The target is a helix-turn-helix DNA binding domain protein from Bongovirus: MITKRELLTIQDNAPLLTVVERELVSSHIEAIDHIHKLEMAVSLIRTAAKKCAEGNYMAATAAIERVPHITQYLTI

The starting antibody Fv, numbered sequentially along each chain: VH: QVQLVQSGAEVKKPGASVKVSCKAFGYTFTDYDIHWVRQAPGQGLEWVGWINPNNGNTNYAQKFQGRVTMTRDTSISTAYMELSRLRSDDTAVYYCARYNLPLYSEEIWGQGTMVTVSS VL: DIQMTQSPSSVSASVGDRVTIACRASESVEIFVNWYQQRPGKAPQLLIYAGKYLQSGVPSRFSGSGSGTDFTLTINSLQPEDFATYYCQQNVLTPFTFGGGTKLEIK

The predicted pose of the binder on its target:
């Protein structure tokens, strides 16, 4: 799978790319950034579930309340 | 240009209080939490707490609970940290930082404020 | 509180070397480890977030790995500007504790 670093390298060569190719590279970088935010949100949800199972409801609540803070920057 | 500018160095006696300011520039102040971190001379970093500038909610490390107060003035985009009943082991550089974990965008740190507590 | 144990406390290395710094959490922090670089007299700067993602503008010679309790920062091909102190931090649960730091010195 192509990495964000590889996409940024391609983007640095933008004068050699068509308009469509530049837009596809930029769109792919944005998609990778969304995946990072989703991974963080899922990890917070997992943390909250673990703390809830342990009976630590304060920690569970603190973790779950951060999820909207991340997801508000996801646009579809 | 995004930056955080802190108030100048302070020298205090034990038992006094100190209030450090942190003024934000170049972004919407109420959109990001402000964290406070300190570093004693020659030592590591220690998290003090955070404030949500939008609603004023705070979270403090238990070590500082009852001695630290974090506030903000949204009209001048400034966060404050007040530490009371100072003792010599409170001598440190105090940093404010814009915490932006959800956006993975660049974290911005203030330049630091040296607080010296001595008799 | 989650303790972050960082090792080694200091490293002596030469320009061009590879250096690895370890950080262990006292309980799972999932992916939520940040790595910071601090040059003498300066504020810390974020290098890595969520255990492995490079902050914008950070050179690709820096990499992070790990999840759960064991995390690693690797610096490939050290440059003169990399001689600094490095800190890990967990930010899954408050207080957001730091490791004790690793001072990277020129040999």
């Amino acid at each position: 799978m192509i990495t964000k670093r590889e996409l940024l390298t391609i983007q640095d060569n933008a004068p050699l790319l068509t308009v469509v190719e530049r837009e596809l590279v930029s769109s792919h970088i944005e998609a990778i950034d969304h995946i990072h935010k989703l991974e963080m949100a899922v990890s917070l949800i997992r943390t909250a579930a673990k703390k809830c199972a342990e009976g630590n409801y304060m920690a569970a609540t603190a973790a779950i309340e951060r999820v909207p803070h991340i997801t508000q920057y996801l646009t579809i | 240009q995004v930056q955080l500018v802190q108030s100048g160095a302070e020298v205090k006696k034990p038992g006094a209080s100190v209030k450090v300011s942190c003024k934000a520039f170049g972004y919407t102040f109420t959109d990001y939490d402000i964290h406070w971190v300190r570093q004693a001379p020659g030592q590591g970093l220690e998290w003090v707490g955070w404030i949500n500038p939008n609603n004023g909610n705070t979270n403090y490390a238990q070590k500082f609970q009852g001695r630290v107060t974090m506030t903000r003035d949204t009209s001048i985009s400034t966060a404050y940290m007040e530490l009371s009943r100072l003792r010599s082991d409170d001598t440190a550089v105090y940093y404010c930082a814009r915490y932006n974990l959800p956006l993975y965008s660049e974290e911005i740190w203030g330049q630091g404020t040296m607080v010296t507590v001595s008799s | 509180d989650i303790q972050m144990t960082q090792s080694p406390s200091s490293v002596s290395a030469s320009v061009g070397d590879r250096v690895t710094i370890a950080c262990r959490a006292s309980e799972s922090v999932e992916i939520f480890v940040n790595w910071y670089q601090q040059r003498p007299g300066k504020a810390p700067q974020l290098l890595i977030y969520a255990g492995k993602y490079l902050q914008s503008g950070v050179p690709s010679r820096f990499s992070g790995s790990g999840s759960g309790t064991d995390f690693t920062l690797t610096i490939n091909s050290l440059q003169p500007e990399d001689f600094a102190t490095y800190y890990c931090q967990q930010n899954v649960l408050t207080p957001f504790t730091f490791g004790g730091g690793t001072k990277l010195e020129i040999k």

All structures and binding effects described here come from computation, not from measurement.

Q: What comes of heavy-chain D31->G + P102->E + L103->Y + light-chain Q55->Y?

A: This candidate ranks higher than the start and becomes the reference, the design to build on and compare against. In CDR-H3, position 102 moves from target I70 to K37, while 103 gives up target K37 and Y73. Their neighbour Y104, previously against target D33 and K37, now meets M40, L44 and R66, hydrogen bonding to the R66 backbone. Heavy-chain 31 and light-chain 55 make no lasting contact before or after. Covering the hydrophobic patch may explain the gain, but no single replacement can be credited.

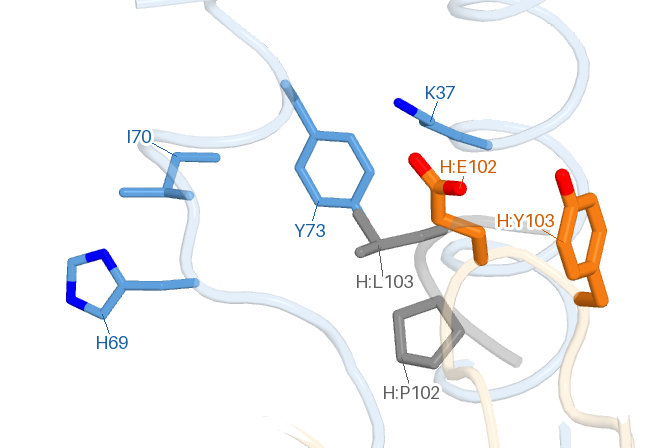
Heavy-chain P102->E + L103->Y near target K37, H69, I70 and Y73, with old side chains gray, new ones orange and target residues blue. Only one of the repeated predictions is pictured each time, with dashes for its possible hydrogen bonds; only those that persist from model to model count as bonds in the text.

Q: How does heavy-chain E107->D + light-chain N91->D fare?

A: It ranks lower, and the reference stays. Heavy-chain 107 has no steady contact either way. In CDR-L3, D91 keeps the backbone hydrogen bond to target R66 but loses the additional bond made by N91. An acid near arginine sounds attractive, yet no salt bridge appears.

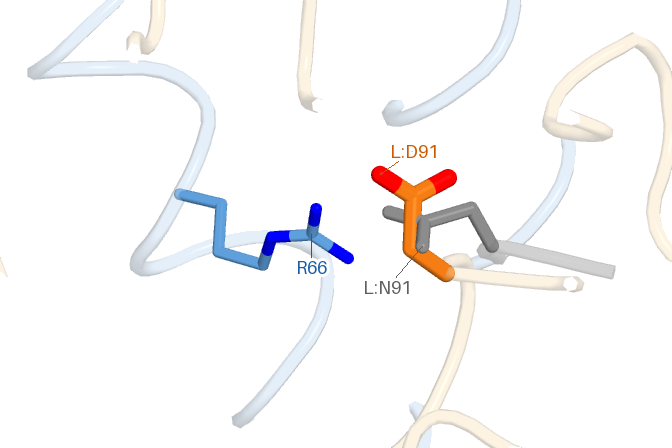
Light-chain N91->D beside target R66.

Q: What about light-chain F96->R alone, in CDR-L3?

A: The candidate ranks far worse and is dropped. Light-chain F96 rests against target R66, and with arginine there the complex cannot be placed reliably. Trading an aromatic face for a positive charge beside another arginine is a likely cause.

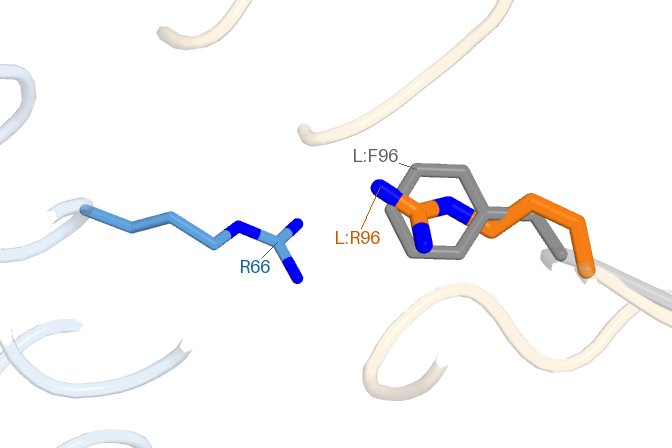
Light-chain F96->R with target R66.

Q: Does removing a hydroxyl through heavy-chain Y104->F matter?

A: The rank is essentially unchanged, and the reference keeps tyrosine. Phenylalanine loses the hydrogen bond to the target R66 backbone, retains the packing against M40, L44 and R66, and adds I70. Heavy-chain L101 also reaches target H69. The hydroxyl seems dispensable, perhaps because the new packing compensates.

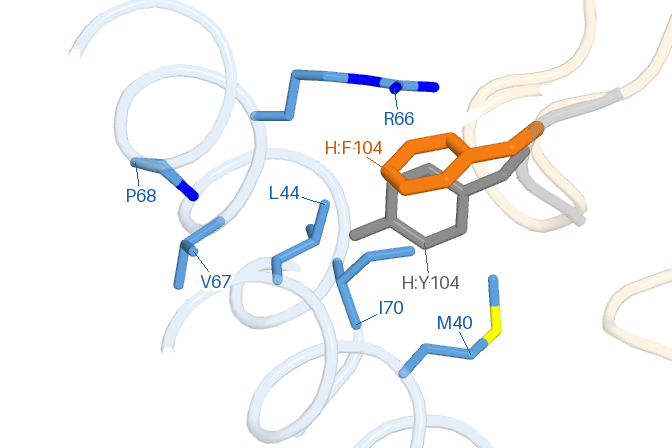
Heavy-chain Y104->F among target M40, L44, R66 and I70.

Q: Where does heavy-chain Y99->D + E102->P + light-chain Y49->T + F96->R land?

A: It ranks below the reference and is set aside. Heavy-chain 99 loses its hydrogen bond to target R66, light-chain framework position 49 leaves target M40, and light-chain R96 puts a like charge near R66. The pose shifts: heavy-chain P102 meets target Y73 instead of K37, heavy-chain Y103 finds target H36, and heavy-chain Y104 abandons the hydrophobic patch for target D33. The new contacts apparently do not repay the losses.

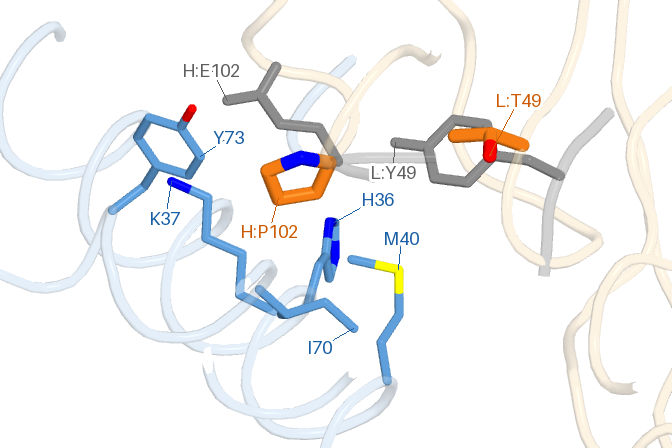
Heavy-chain E102->P + light-chain Y49->T near target H36, K37, M40 and Y73.

Q: Suppose we make light-chain F32->Y + Y53->F + L93->R + F96->Y?

A: This set is expected to reduce affinity greatly and is not kept. In the reference, light-chain F32 covers target M40, S43 and L44, light-chain Y53 hydrogen bonds to target E39, and light-chain L93 lies against target T47, K51 and A59. The candidate has no dependable pose. Added hydroxyls at 32 and 96 might crowd the interface, or the arginine might repel K51, but the causes cannot be separated.

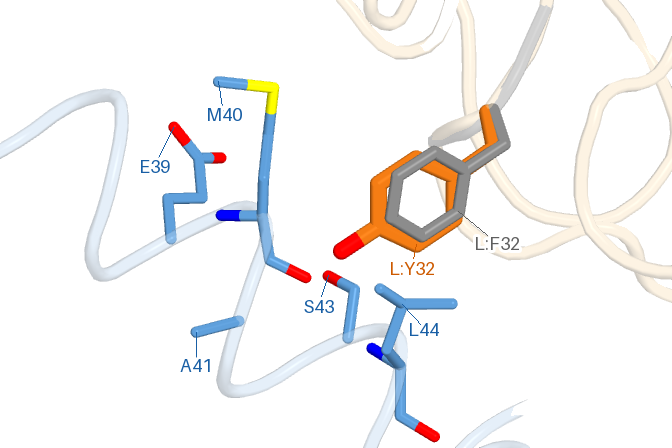
Light-chain F32->Y, overlaid on the reference pose, with target E39, M40, S43 and L44.

Q: What follows from heavy-chain E102->P + Y104->W + light-chain E30->D + L93->D?

A: It ranks worse, leaving the reference in place. Heavy-chain W104 sits against target H36 and K37, away from M40, L44 and R66, perhaps because it is too bulky for that site. Light-chain D30 keeps the salt bridge to target R46 but loses K50, and light-chain D93 exchanges its packing for a salt bridge to target K51. Heavy-chain P102 adds target Y73, but target R66 loses a hydrogen bond from light-chain N91 and its contact with light-chain F96.

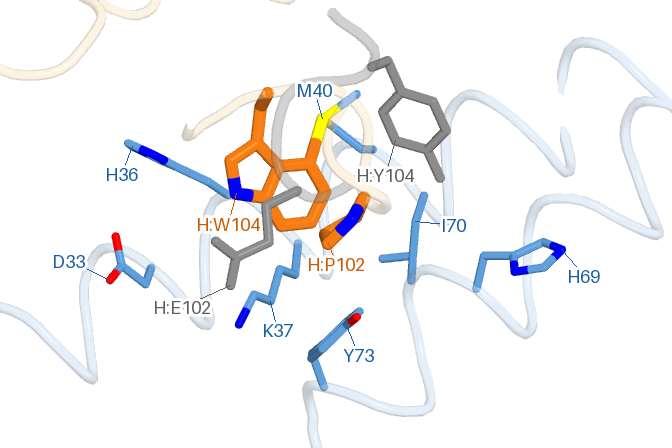
Heavy-chain Y104->W + E102->P, with the reference overlaid on the candidate's pose, near target H36, K37, M40 and Y73.

Q: And heavy-chain Y104->P + light-chain E27->R?

A: The pair ranks much lower and is discarded. No trustworthy pose emerges, so we reason from the old contacts. Proline probably cannot span target M40, L44 and R66 as tyrosine does, and arginine in CDR-L1 reverses the charge that paired light-chain E27 with target K51.

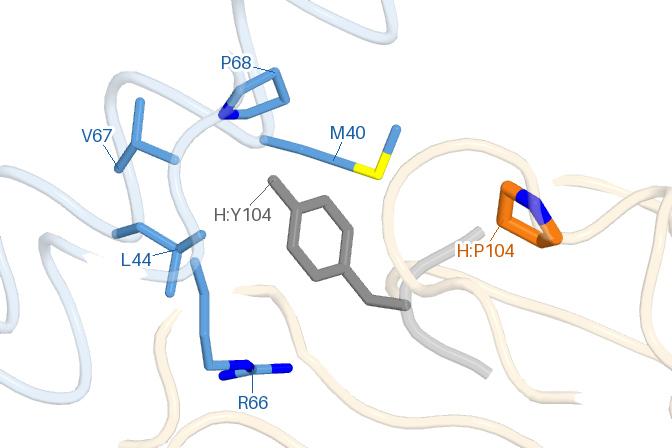
Heavy-chain Y104->P, overlaid on the reference pose, with target M40, L44 and R66.

Q: What is the effect of light-chain K52->D + N91->L?

A: It is expected to reduce affinity sharply, so the reference stands. In CDR-L2, K52 forms a salt bridge with target E39, which aspartate could repel. Leucine at light-chain 91 has no side-chain group to hydrogen bond with target R66. Either could matter, as the candidate's placement is uncertain.

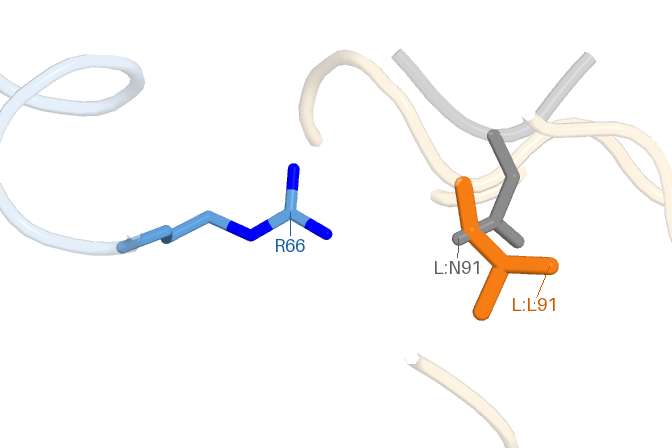
Light-chain N91->L next to target R66.

Q: How does light-chain L93->Y do by itself?

A: It ranks far lower, and leucine stays. That leucine fits against target T47, K51 and A59, whereas tyrosine yields no convincing arrangement of the complex. The site may lack room for a long, rigid ring.

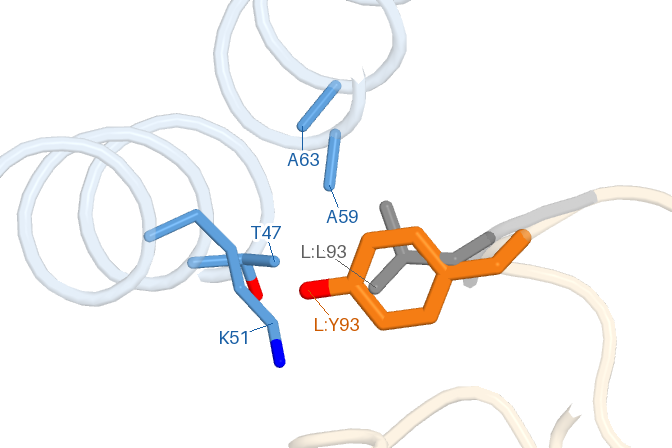
Light-chain L93->Y among target T47, K51, A59 and A63.

Q: What happens with heavy-chain E102->R + light-chain E30->Y?

A: This candidate ranks worse and is not carried forward. Its pose is unresolved, but charge offers a plausible reading. Light-chain E30 forms salt bridges with target R46 and K50 that tyrosine cannot make, and arginine at heavy-chain 102 would bring positive charge toward target K37.

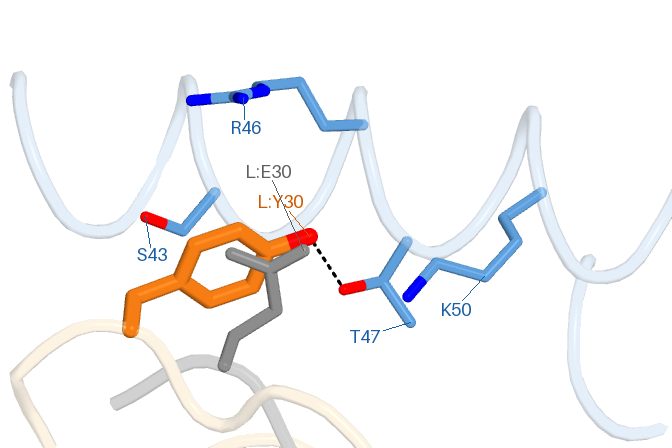
Light-chain E30->Y near target S43, R46, T47 and K50.

Q: What does light-chain Y53->L do in CDR-L2?

A: It ranks better and becomes the reference. Leucine still lies against target H36 but gives up the hydrogen bond to E39. Light-chain I31 and K52 also lose target E39, and heavy-chain E102 leaves target K37. These losses do not explain the gain, though they suggest that the tyrosine's hydrogen bond is unnecessary.

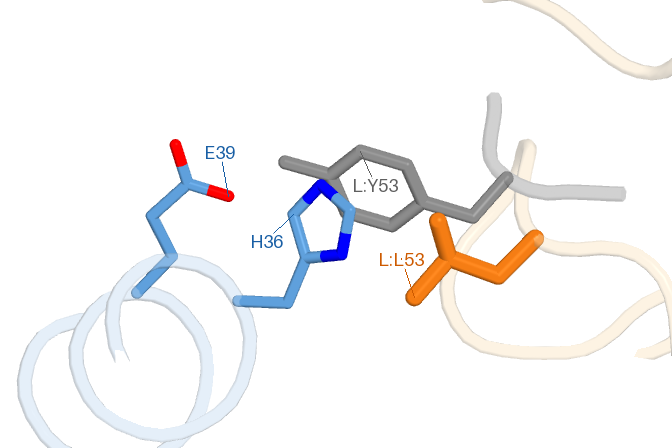
Light-chain Y53->L with target H36 and E39.

Q: How about heavy-chain Y104->F + light-chain N91->F?

A: Together they rank much worse, and neither is kept. The complex has no reliable pose. Since heavy-chain Y104->F alone is neutral in the earlier reference, suspicion falls on light-chain 91, where a bulky ring displaces a small amide that hydrogen bonds to target R66.

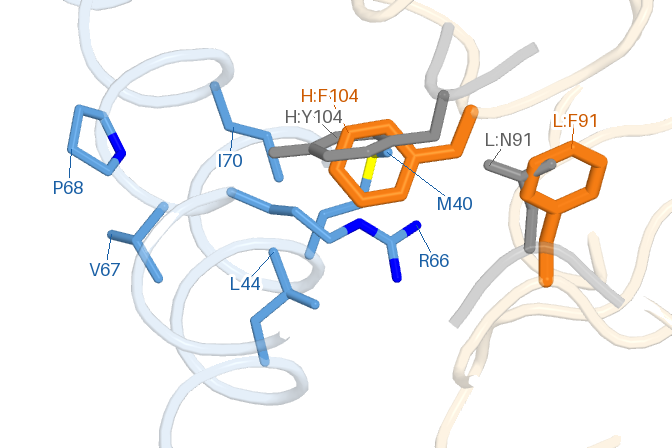
Heavy-chain Y104->F + light-chain N91->F around target M40, L44, R66 and I70.

Q: Where does heavy-chain Y104->M + light-chain F32->L take us?

A: The pair is expected to enhance affinity, and both replacements enter the reference. Heavy-chain M104 loses the backbone hydrogen bond but keeps target M40, L44 and R66 and adds I70. Light-chain L32 covers target M40, S43 and L44 as phenylalanine did. Heavy-chain L101 gains target H69, and heavy-chain E102 forms a salt bridge with target K37. Flexible aliphatic side chains may share this patch more comfortably than rings, though neither replacement is tested alone.

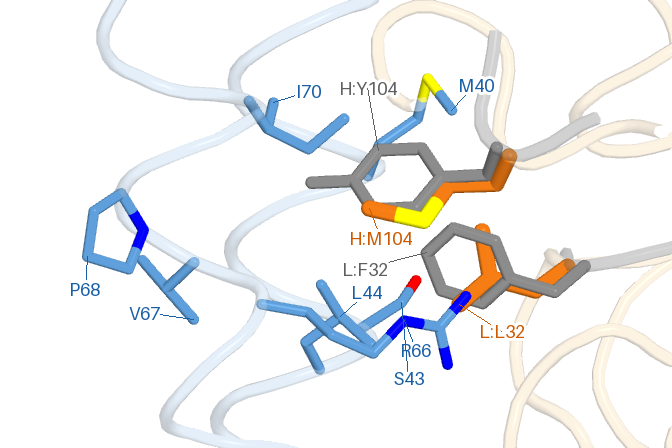
Heavy-chain Y104->M + light-chain F32->L with target M40, S43, L44, R66 and I70.

Q: What results from heavy-chain M104->D + light-chain E27->Q + L32->H + F96->D?

A: The candidate ranks far below the reference and is dropped. With no credible pose, we can only infer why. Heavy-chain 104 and light-chain 32 turn polar over a hydrophobic patch, light-chain 27 loses the charge that pairs with target K50 and K51, and light-chain 96 loses the ring lying against target R66.

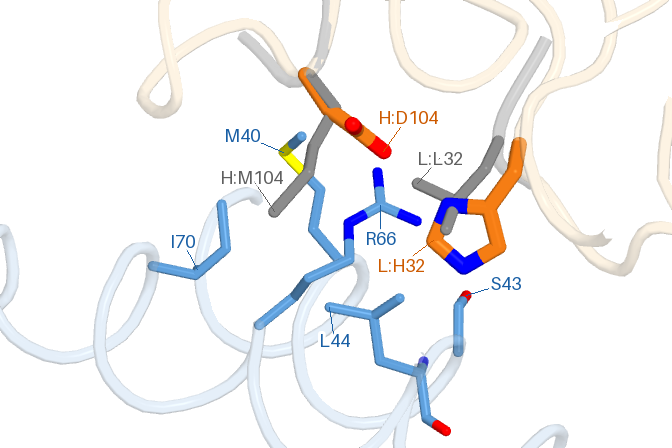
Heavy-chain M104->D + light-chain L32->H, overlaid on the reference pose, near target M40, S43, L44, R66 and I70.

Q: What do we get from heavy-chain Y99->F + L101->G, both in CDR-H3?

A: It ranks higher and becomes the reference. Heavy-chain F99 loses the hydrogen bond to target R66 and only grazes it. Where heavy-chain L101 packed against target H69, glycine merely brushes H69, I70 and Y73. Light-chain K52 and V92 lose polar contacts with target E39 and R66, respectively, while heavy-chain N100 gains a hydrogen bond to target Y73. Glycine may let the loop settle differently, but the contacts explain the gain only partly, and neither replacement is isolated.

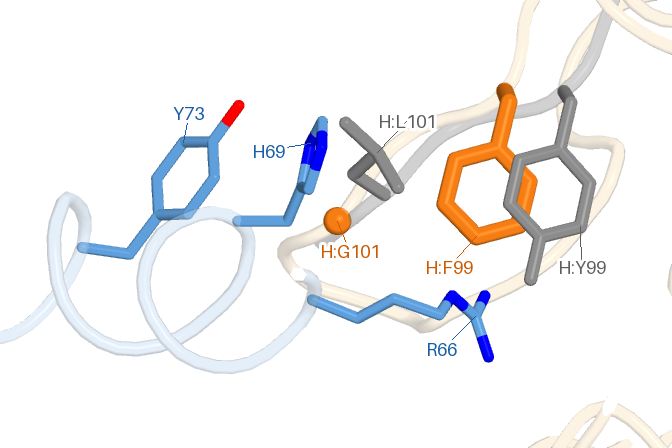
Heavy-chain Y99->F + L101->G near target R66, H69 and Y73.

That candidate is the best overall, ranking far higher than the start with a confidently predicted interface. It carries heavy-chain D31->G + Y99->F + L101->G + P102->E + L103->Y + Y104->M and light-chain F32->L + Y53->L + Q55->Y.

Its sequence is: VH: QVQLVQSGAEVKKPGASVKVSCKAFGYTFTGYDIHWVRQAPGQGLEWVGWINPNNGNTNYAQKFQGRVTMTRDTSISTAYMELSRLRSDDTAVYYCARFNGEYMSEEIWGQGTMVTVSS VL: DIQMTQSPSSVSASVGDRVTIACRASESVEILVNWYQQRPGKAPQLLIYAGKLLYSGVPSRFSGSGSGTDFTLTINSLQPEDFATYYCQQNVLTPFTFGGGTKLEIK

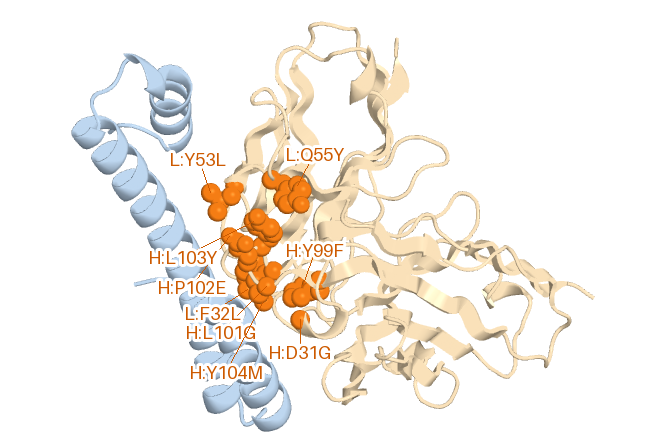
The whole final complex, with the target pale blue, the binder pale orange and side chains that differ from the start as orange spheres.

So what does this target want? The predictions favor hydrophobic cover for target M40, L44 and I70, supplied by heavy-chain M104 and light-chain L32, with light-chain I31, Y49 and A50 around M40. They favor a small amide at light-chain 91 and phenylalanine at light-chain 96 against target R66. Leucine suits light-chain 53 beside target H36, and light-chain 93 against target T47, K51 and A59.

Around this core, the favored design pairs glutamates with the target's basic residues: light-chain E27 with K51, light-chain E30 with R46, and heavy-chain E102 with K37. Heavy-chain N100 adds a hydrogen bond to target Y73.

The clearest things to avoid are arginine at light-chain 96 and tyrosine at light-chain 93, each tested alone. Less certainly, because the evidence comes from combined replacements, the predictions disfavor replacing light-chain N91, removing those glutamates, or putting proline, aspartate or tryptophan at heavy-chain 104.